# Side-chain swaps in a nanobody designed against a DNA polymerase

The target is a DNA-directed DNA polymerase from Methanohalophilus.

Target sequence: MPVLDNLADDVIKKTIKRGVSFRQVTLIVITSDFKTQTRNHTLQRAVAEKEILRSNLDKLLTTFLEENKLAIRRIGVRVAGLQEVSSQTTLASYF

Starting nanobody, numbered sequentially along the chain: QVQLQESGGGLEQPGGSLRLSCATSGVTFSAFFMGWYRQAPGKQRELVATFSILGRTEYADFVEGRFTISRDNAKNTVYLQMNGLRPEDTAVYYCHADTNSLSSLNGEQYWGQGTQVTVSS

A model of the two together, with the target as the first chain:
């Protein structure tokens, strides 16, 4: 699903730039009738990893599709429950 | 720049068939909501058939299995195969696209100029 990969990449890029992790993931859907619906999930702990975000988006979208038969017009992702990534220093690359 | 151009309309007899085409440019085909709407004189524009950015299809109830939406990504073209035409299907048929920007719900709607379908009574 390229659209979810692109949305996850954009969110992760923004969280890295701000130096934050997130604990809540929200899928936002606009259906063919222009109604807005959301599905969310709160994680056990704050994370900043794309793989975890992407996996949760898959689960939320799967649940949405099981519950709703309308075509999806637009899709968005929001993260919340932000925490500063405390003092985790990435090792400098030695080349 | 997004451009949508319909073709394939015309005059047909009841029970006949037409195939509408919508040539697209400037659209990332797999990422967009696309489909067909129609408008009869004095009526509001109404959904006929769509597919979403996830490839899921939706048909209006009045279609009753008579129409099929399809796409050819290599040609950037969306089709509407219309079978079992009825006088009530007489309308201008519009190609429509709705975009989705990265990590936001901002988007733009695009409309073709329309193609006339007329089904004689």
């Amino acid at each position: 699903m390229p659209v979810l990969d692109n949305l996850a990449d954009d969110v992760i890029k923004k969280t890295i730039k701000r130096g934050v992790s997130f604990r809540q993931v929200t899928l936002i859907v606009i259906t063919s009738d222009f109604k807005t619906q959301t599905r969310n999930h709160t994680l056990q702990r704050a994370v900043a990893e794309k793989e975890i975000l992407r996996s949760n988006l898959d689960k939320l979208l799967t649940t949405f599709l099981e519950e709703n038969k309308l075509a999806i017009r637009r899709i968005g992702v929001r993260v919340a429950g932000l925490q500063e990534v405390s003092s985790q220093t990435t090792l400098a690359s030695y080349f | 720049q997004v451009q949508l151009q319909e073709s394939g309309g015309g005059l047909e007899q009841p029970g006949g068939s037409l195939r509408l085409s919508c040539a697209t440019s400037g659209v990332t085909f797999s990422a967009f909501f696309m489909g067909w709407y129609r408008q009869a004189p004095g009526k509001q524009r109404e959904l006929v058939a769509t597919f979403s950015i996830l490839g899921r299809t939706e048909y209006a109830d009045f279609v009753e299995g008579r129409f099929t939406i399809s796409r050819d990504n290599a040609k950037n073209t969306v089709y509407l195969q219309m079978n079992g035409l009825r006088p009530e299907d007489t309308a201008v048929y519009y190609c429509h696209a709705d975009t989705n920007s990265l990590s936001s719900l901002n988007g733009e709607q695009y409309w073709g100029q329309g193609t006339q379908v007329t089904v004689s009574s």

All structures and effects on binding are computational judgments from a predictive model, not measurements.

## 1. Positions 54, 100 and 103

The first mutant swaps L to Y at position 54, N to D at 100 and S to T at 103. In the starting nanobody, the initial baseline, L54 touches target L61, N100 meets target R74 and hydrogen-bonds to the I75 backbone, and S103 touches target D10. The mutant ranks worse. It has no reliable pose, so no single swap can be blamed.

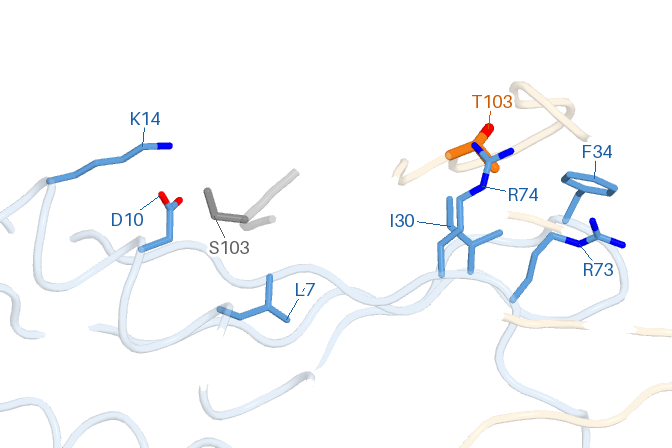
S to T at 103, overlaid on the baseline pose near target D10 and K14, with the old side chain gray, the new orange and target residues blue. These views use one predicted model apiece and draw its polar contacts as dashes; the text follows the consensus of the predictions, so the two can differ.

## 2. Positions 52, 54 and 100

This mutant combines S to R at position 52, L to Y at 54 and N to Q at 100. S52 rests against target A71 and I72, L54 against target L61, and N100 against target R74 and I75. The set is predicted to impair binding. Placement becomes uncertain, perhaps because two larger side chains crowd the nanobody's CDR2 loop.

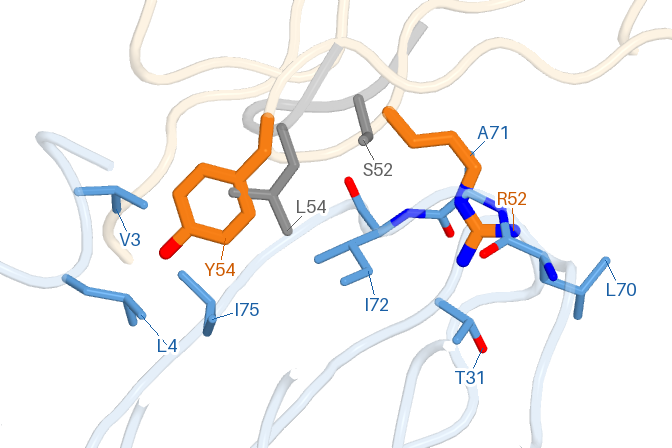
S to R at 52 and L to Y at 54, overlaid near target A71, I72 and I75.

## 3. Positions 52, 53 and 58

The swaps are S to I at position 52, I to R at 53 and E to I at 58. S52 and I53 cover target A71, I72 and I75, while E58 hydrogen-bonds to target S32 and the A71 backbone. The mutant ranks worse, without a dependable pose. Placing charge against isoleucines and removing hydrogen bonds are both plausible costs.

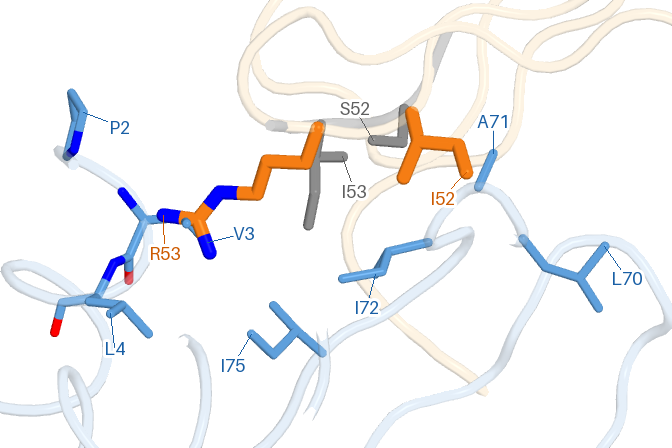
S to I at 52 and I to R at 53, overlaid near target I72 and I75.

## 4. Positions 33, 56 and 107

Here F to Y at position 33 joins R to Y at 56 and G to F at 107. F33 lies against target S32, I72 and R73. R56 touches target L65 and hydrogen-bonds to the N68 backbone, and G107 grazes target R74. The swaps are predicted to impair binding. No trustworthy complex emerges to explain why.

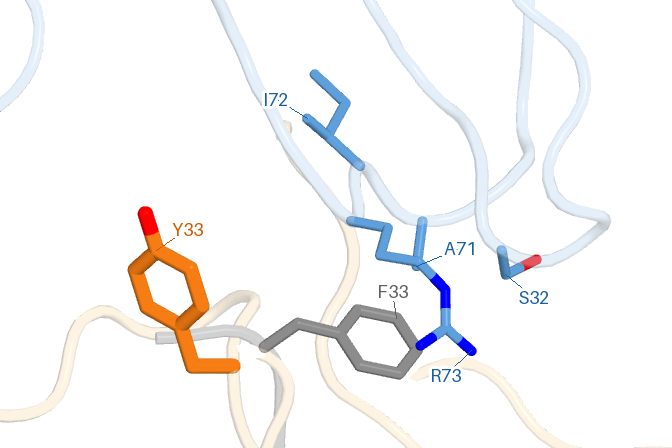
F to Y at 33, overlaid near target S32, I72 and R73.

## 5. Position 103

A single swap, S to P at position 103, alters the CDR3 residue touching target D10. The mutant ranks about the same and is not kept. Proline touches target K14 instead, and nanobody L102 gains target L7, suggesting an even trade.

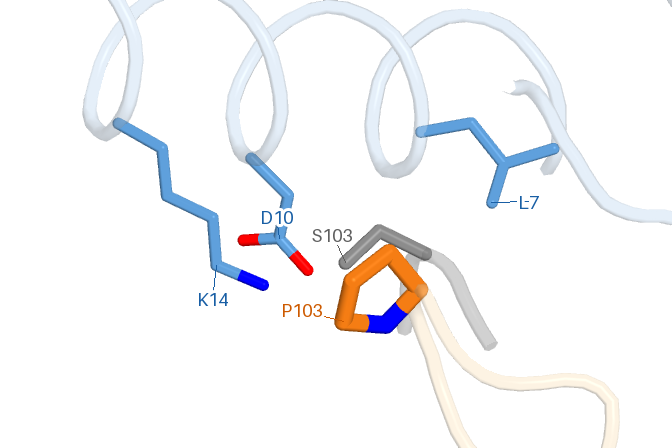
S to P at 103, with target L7, D10 and K14.

## 6. Positions 58, 98 and 102

This mutant carries E to Y at position 58, D to E at 98 and L to Y at 102. E58 hydrogen-bonds to target S32 and A71, D98 forms salt bridges with target R73 and R74, and L102 touches target N6. It ranks worse. The pose is unresolved, possibly because those polar contacts depend on precise side-chain reach.

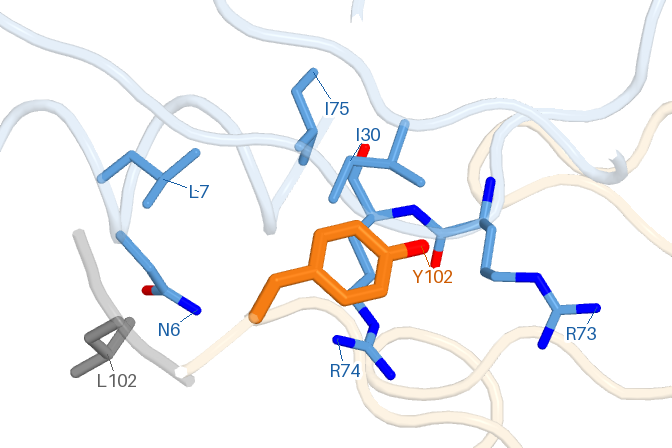
L to Y at 102, overlaid near target N6 and L7.

## 7. Positions 52, 98 and 101

The swaps are S to N at position 52, D to N at 98 and S to G at 101. S52 touches target A71 and I72, D98 pairs with target R73 and R74, and S101 has no steady partner. The combination is predicted to impair binding and gives no reliable placement. Losing the charge facing both arginines is a likely contributor, though it is not tested alone.

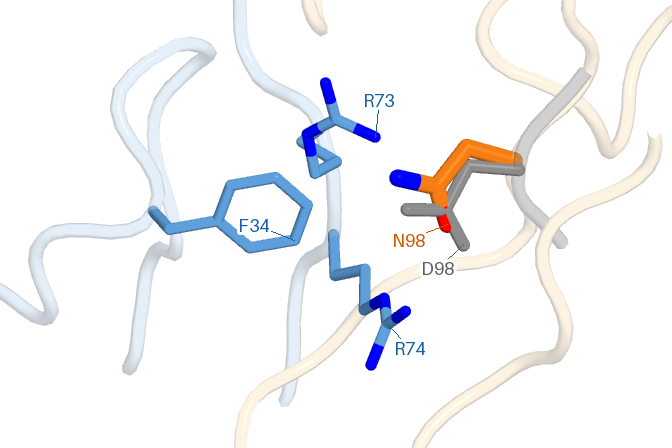
D to N at 98, overlaid near target R73 and R74.

## 8. Position 52

The only swap is S to P at position 52, beside target A71 and I72. This mutant ranks worse, with no convincing pose. Proline restricts the backbone, which may be unfavorable in this particular sequence.

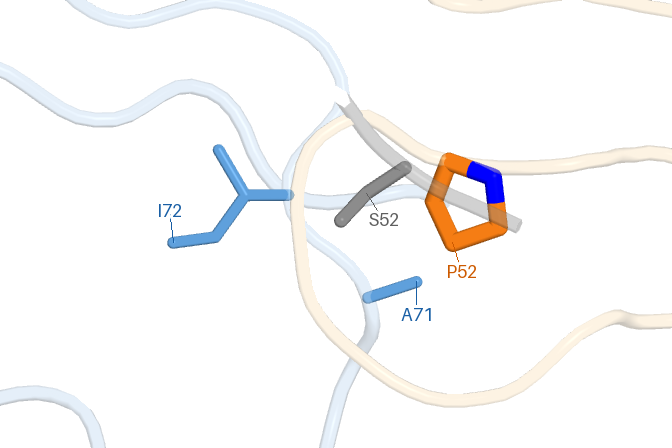
S to P at 52, with target A71 and I72.

## 9. Positions 52 and 103

S to P at position 52 is paired with S to P at 103, replacing serines that touch target A71 and I72, and target D10, respectively. The pair is predicted to impair binding. Placement is again uncertain, so the second proline apparently does not offset the first.

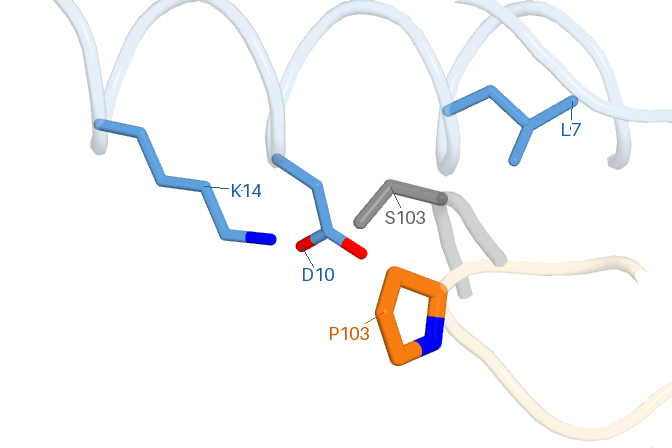
S to P at 103, with target L7, D10 and K14.

## 10. Positions 100, 103 and 109

This mutant combines N to Q at position 100, S to P at 103 and Q to D at 109. N100 contacts target R74 and I75, S103 target D10, and Q109 target F34. It ranks far better and becomes the baseline.

Q100 keeps the hydrogen bond to the target I75 backbone, P103 rests on target D10, and D109 forms a salt bridge with target R73. Proline may steady CDR3 while the longer glutamine preserves its anchor. Proline alone makes little difference, so the gain probably needs at least one of the other swaps.

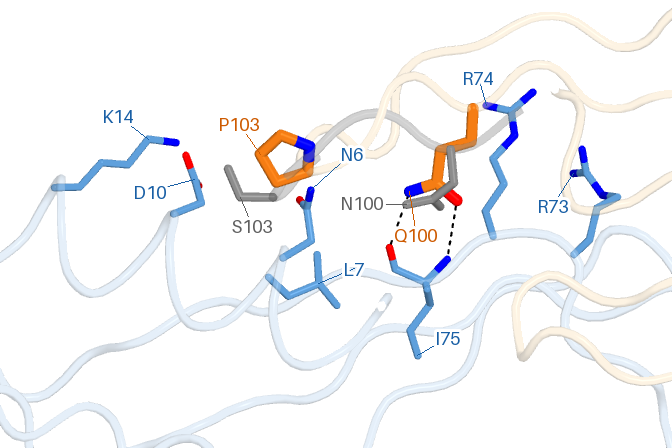
N to Q at 100 and S to P at 103, with target D10, R74 and I75.

## 11. Positions 33 and 105

The swaps are F to P at position 33 and L to Q at 105. F33 covers target S32 and A71 through R73. L105 sits against target I28 and R74 through G76, with its backbone hydrogen-bonded to that arginine. The pair is predicted to impair binding severely. No reliable pose remains, plausibly because two large nonpolar contacts are given up.

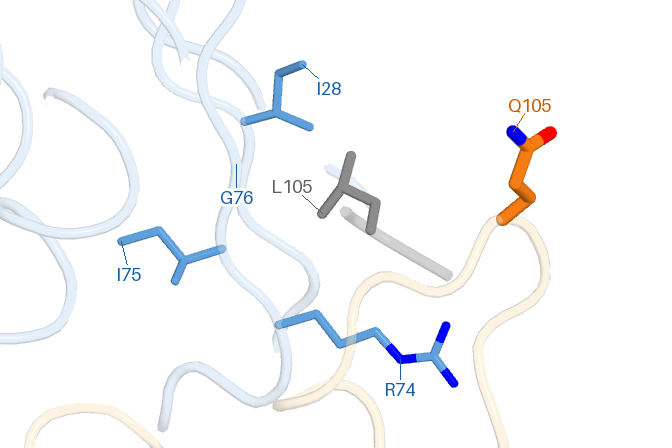
L to Q at 105, overlaid near target I28, R74 and G76.

## 12. Positions 52 and 105

Here S to Y at position 52 accompanies L to F at 105. S52 only brushes target I72, whereas L105 nestles against target I28 and R74 through G76. The mutant ranks far worse and cannot be placed with confidence. Aromatic rings may be too bulky at either site.

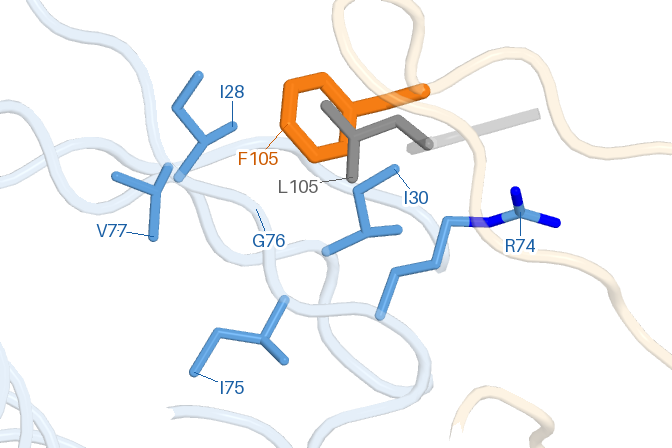
L to F at 105, with target I28, I30 and G76.

## 13. Positions 96 and 109

This mutant introduces H to Q at position 96 and reverts D to Q at 109. H96 scarcely reaches target R73, with which D109 forms its salt bridge. The swaps are predicted to improve binding, and both enter the baseline.

Q96 hydrogen-bonds to target R73, and Q109 returns to target F34. Engaging the arginine from position 96 may make the salt bridge dispensable, though the swaps' effects are not separated.

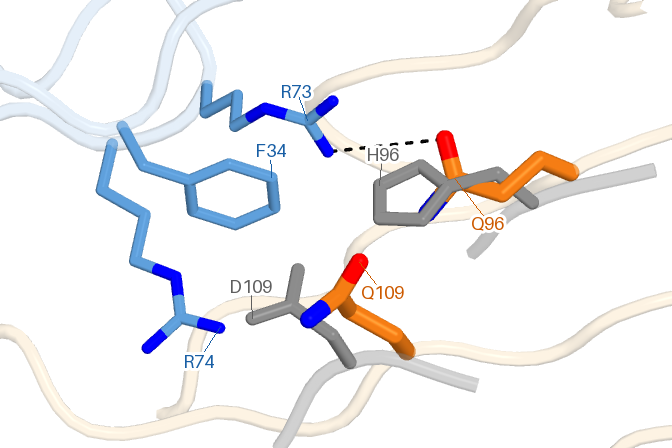
H to Q at 96 and D to Q at 109, with target F34 and R73.

## 14. Positions 105, 107 and 108

The swaps are L to M at position 105, G to W at 107 and E to Y at 108. L105 contacts target I28 and R74 through G76, while the other two skim target R74. The mutant ranks far worse. With no dependable pose, lost leucine shape and added loop bulk remain possible explanations.

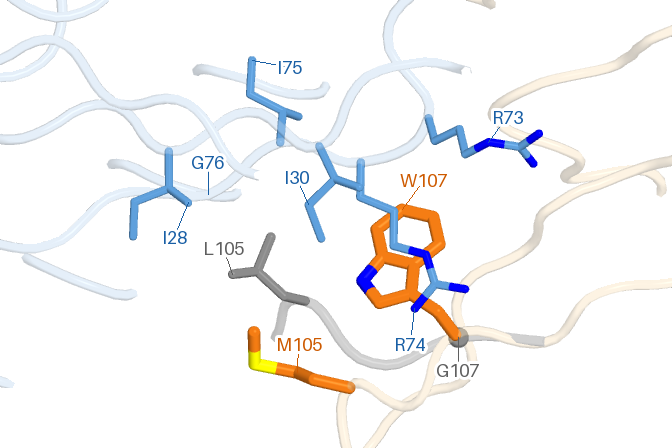
L to M at 105 and G to W at 107, overlaid near target I28 and R74.

## 15. Position 52

S to P at position 52 is applied to the current baseline, where the serine touches target I72. The mutant ranks better and becomes the baseline.

P52 contacts target A71 and I72, and nanobody I53 gains a backbone-to-backbone hydrogen bond with target I72. Nanobody L54 trades target L65 for V3 and I75, while nanobody R56 leaves target K69. Proline may hold CDR2 in a shape that fits the target backbone. Because the same swap ranks worse in the starting sequence, its benefit appears to depend on the altered CDR3.

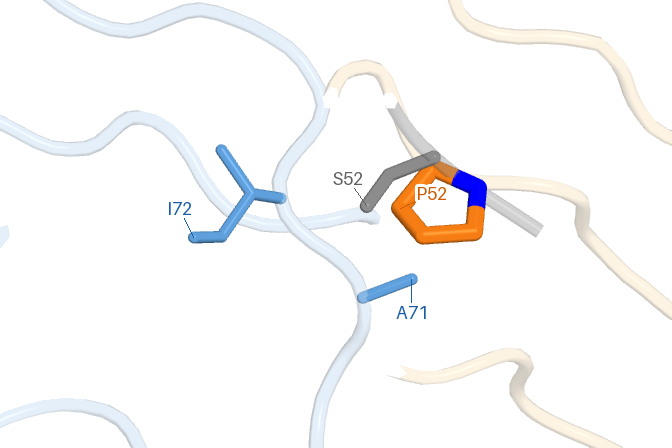
S to P at 52, with target A71 and I72.

## 16. Positions 53, 102 and 107

This mutant carries I to V at position 53, L to K at 102 and G to E at 107. I53 lies against target I72 and I75, L102 against target V3 and L7, and G107 grazes target R74. The set is predicted to impair binding greatly. The pose is uncertain, but lysine seems poorly suited to that nonpolar helix face, and valine offers less packing surface.

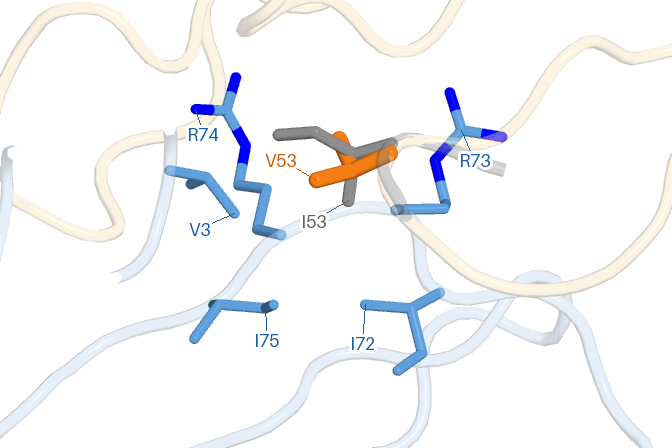
I to V at 53, with target V3, I72 and I75.

## 17. Positions 53 and 54

I to A at position 53 comes with L to D at 54. I53 touches target I72 and I75, and L54 touches target M1, V3, L61 and I75. The mutant ranks far worse, with no credible placement. Shortening one side chain and charging the other probably disrupts this hydrophobic cluster.

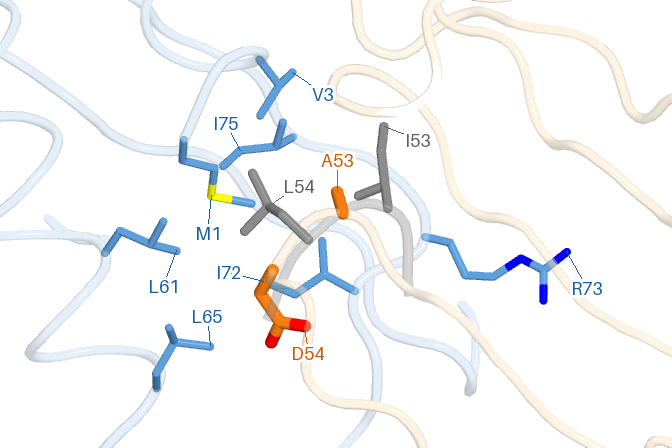
I to A at 53 and L to D at 54, with target V3, L61, I72 and I75.

## Best design and target preferences

Mutant 15 is the best design, ranking far better than the start, with a confidently predicted interface. It carries S to P at position 52, H to Q at 96, N to Q at 100 and S to P at 103.

Final sequence: QVQLQESGGGLEQPGGSLRLSCATSGVTFSAFFMGWYRQAPGKQRELVATFPILGRTEYADFVEGRFTISRDNAKNTVYLQMNGLRPEDTAVYYCQADTQSLPSLNGEQYWGQGTQVTVSS

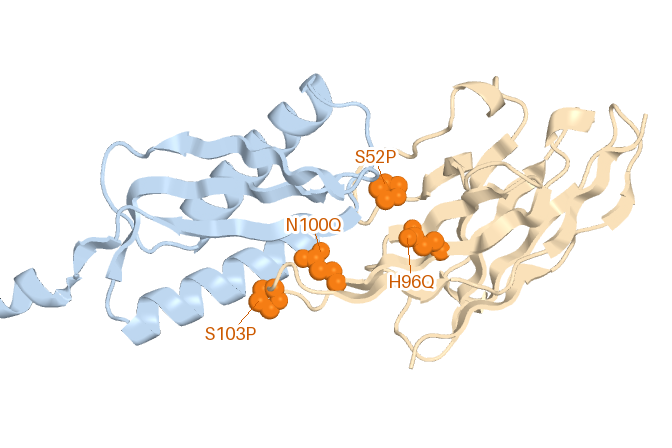
The final complex, with the target pale blue, the nanobody pale orange and side chains that differ from the start as orange spheres.

The predictions favor a binder that surrounds target A71 through G76. Nanobody F33, I53, L54 and L105 provide nonpolar packing there, and L102 covers target V3 and L7. The target's R73 and R74 are best met by acidic D98, with nanobody Y37 and Q96 hydrogen-bonding to the former. Nanobody E58, Q100 and the I53 backbone anchor the target's backbone, while Q109 rests on target F34. Prolines at 52 and 103 are favored only alongside other CDR3 swaps.

The predictions disfavor charged or polar replacements at the nonpolar sites, extra bulk at 52, 105 or 107, and changes to E58 or D98. These cautions come from combined swaps, so each is tentative for any single position.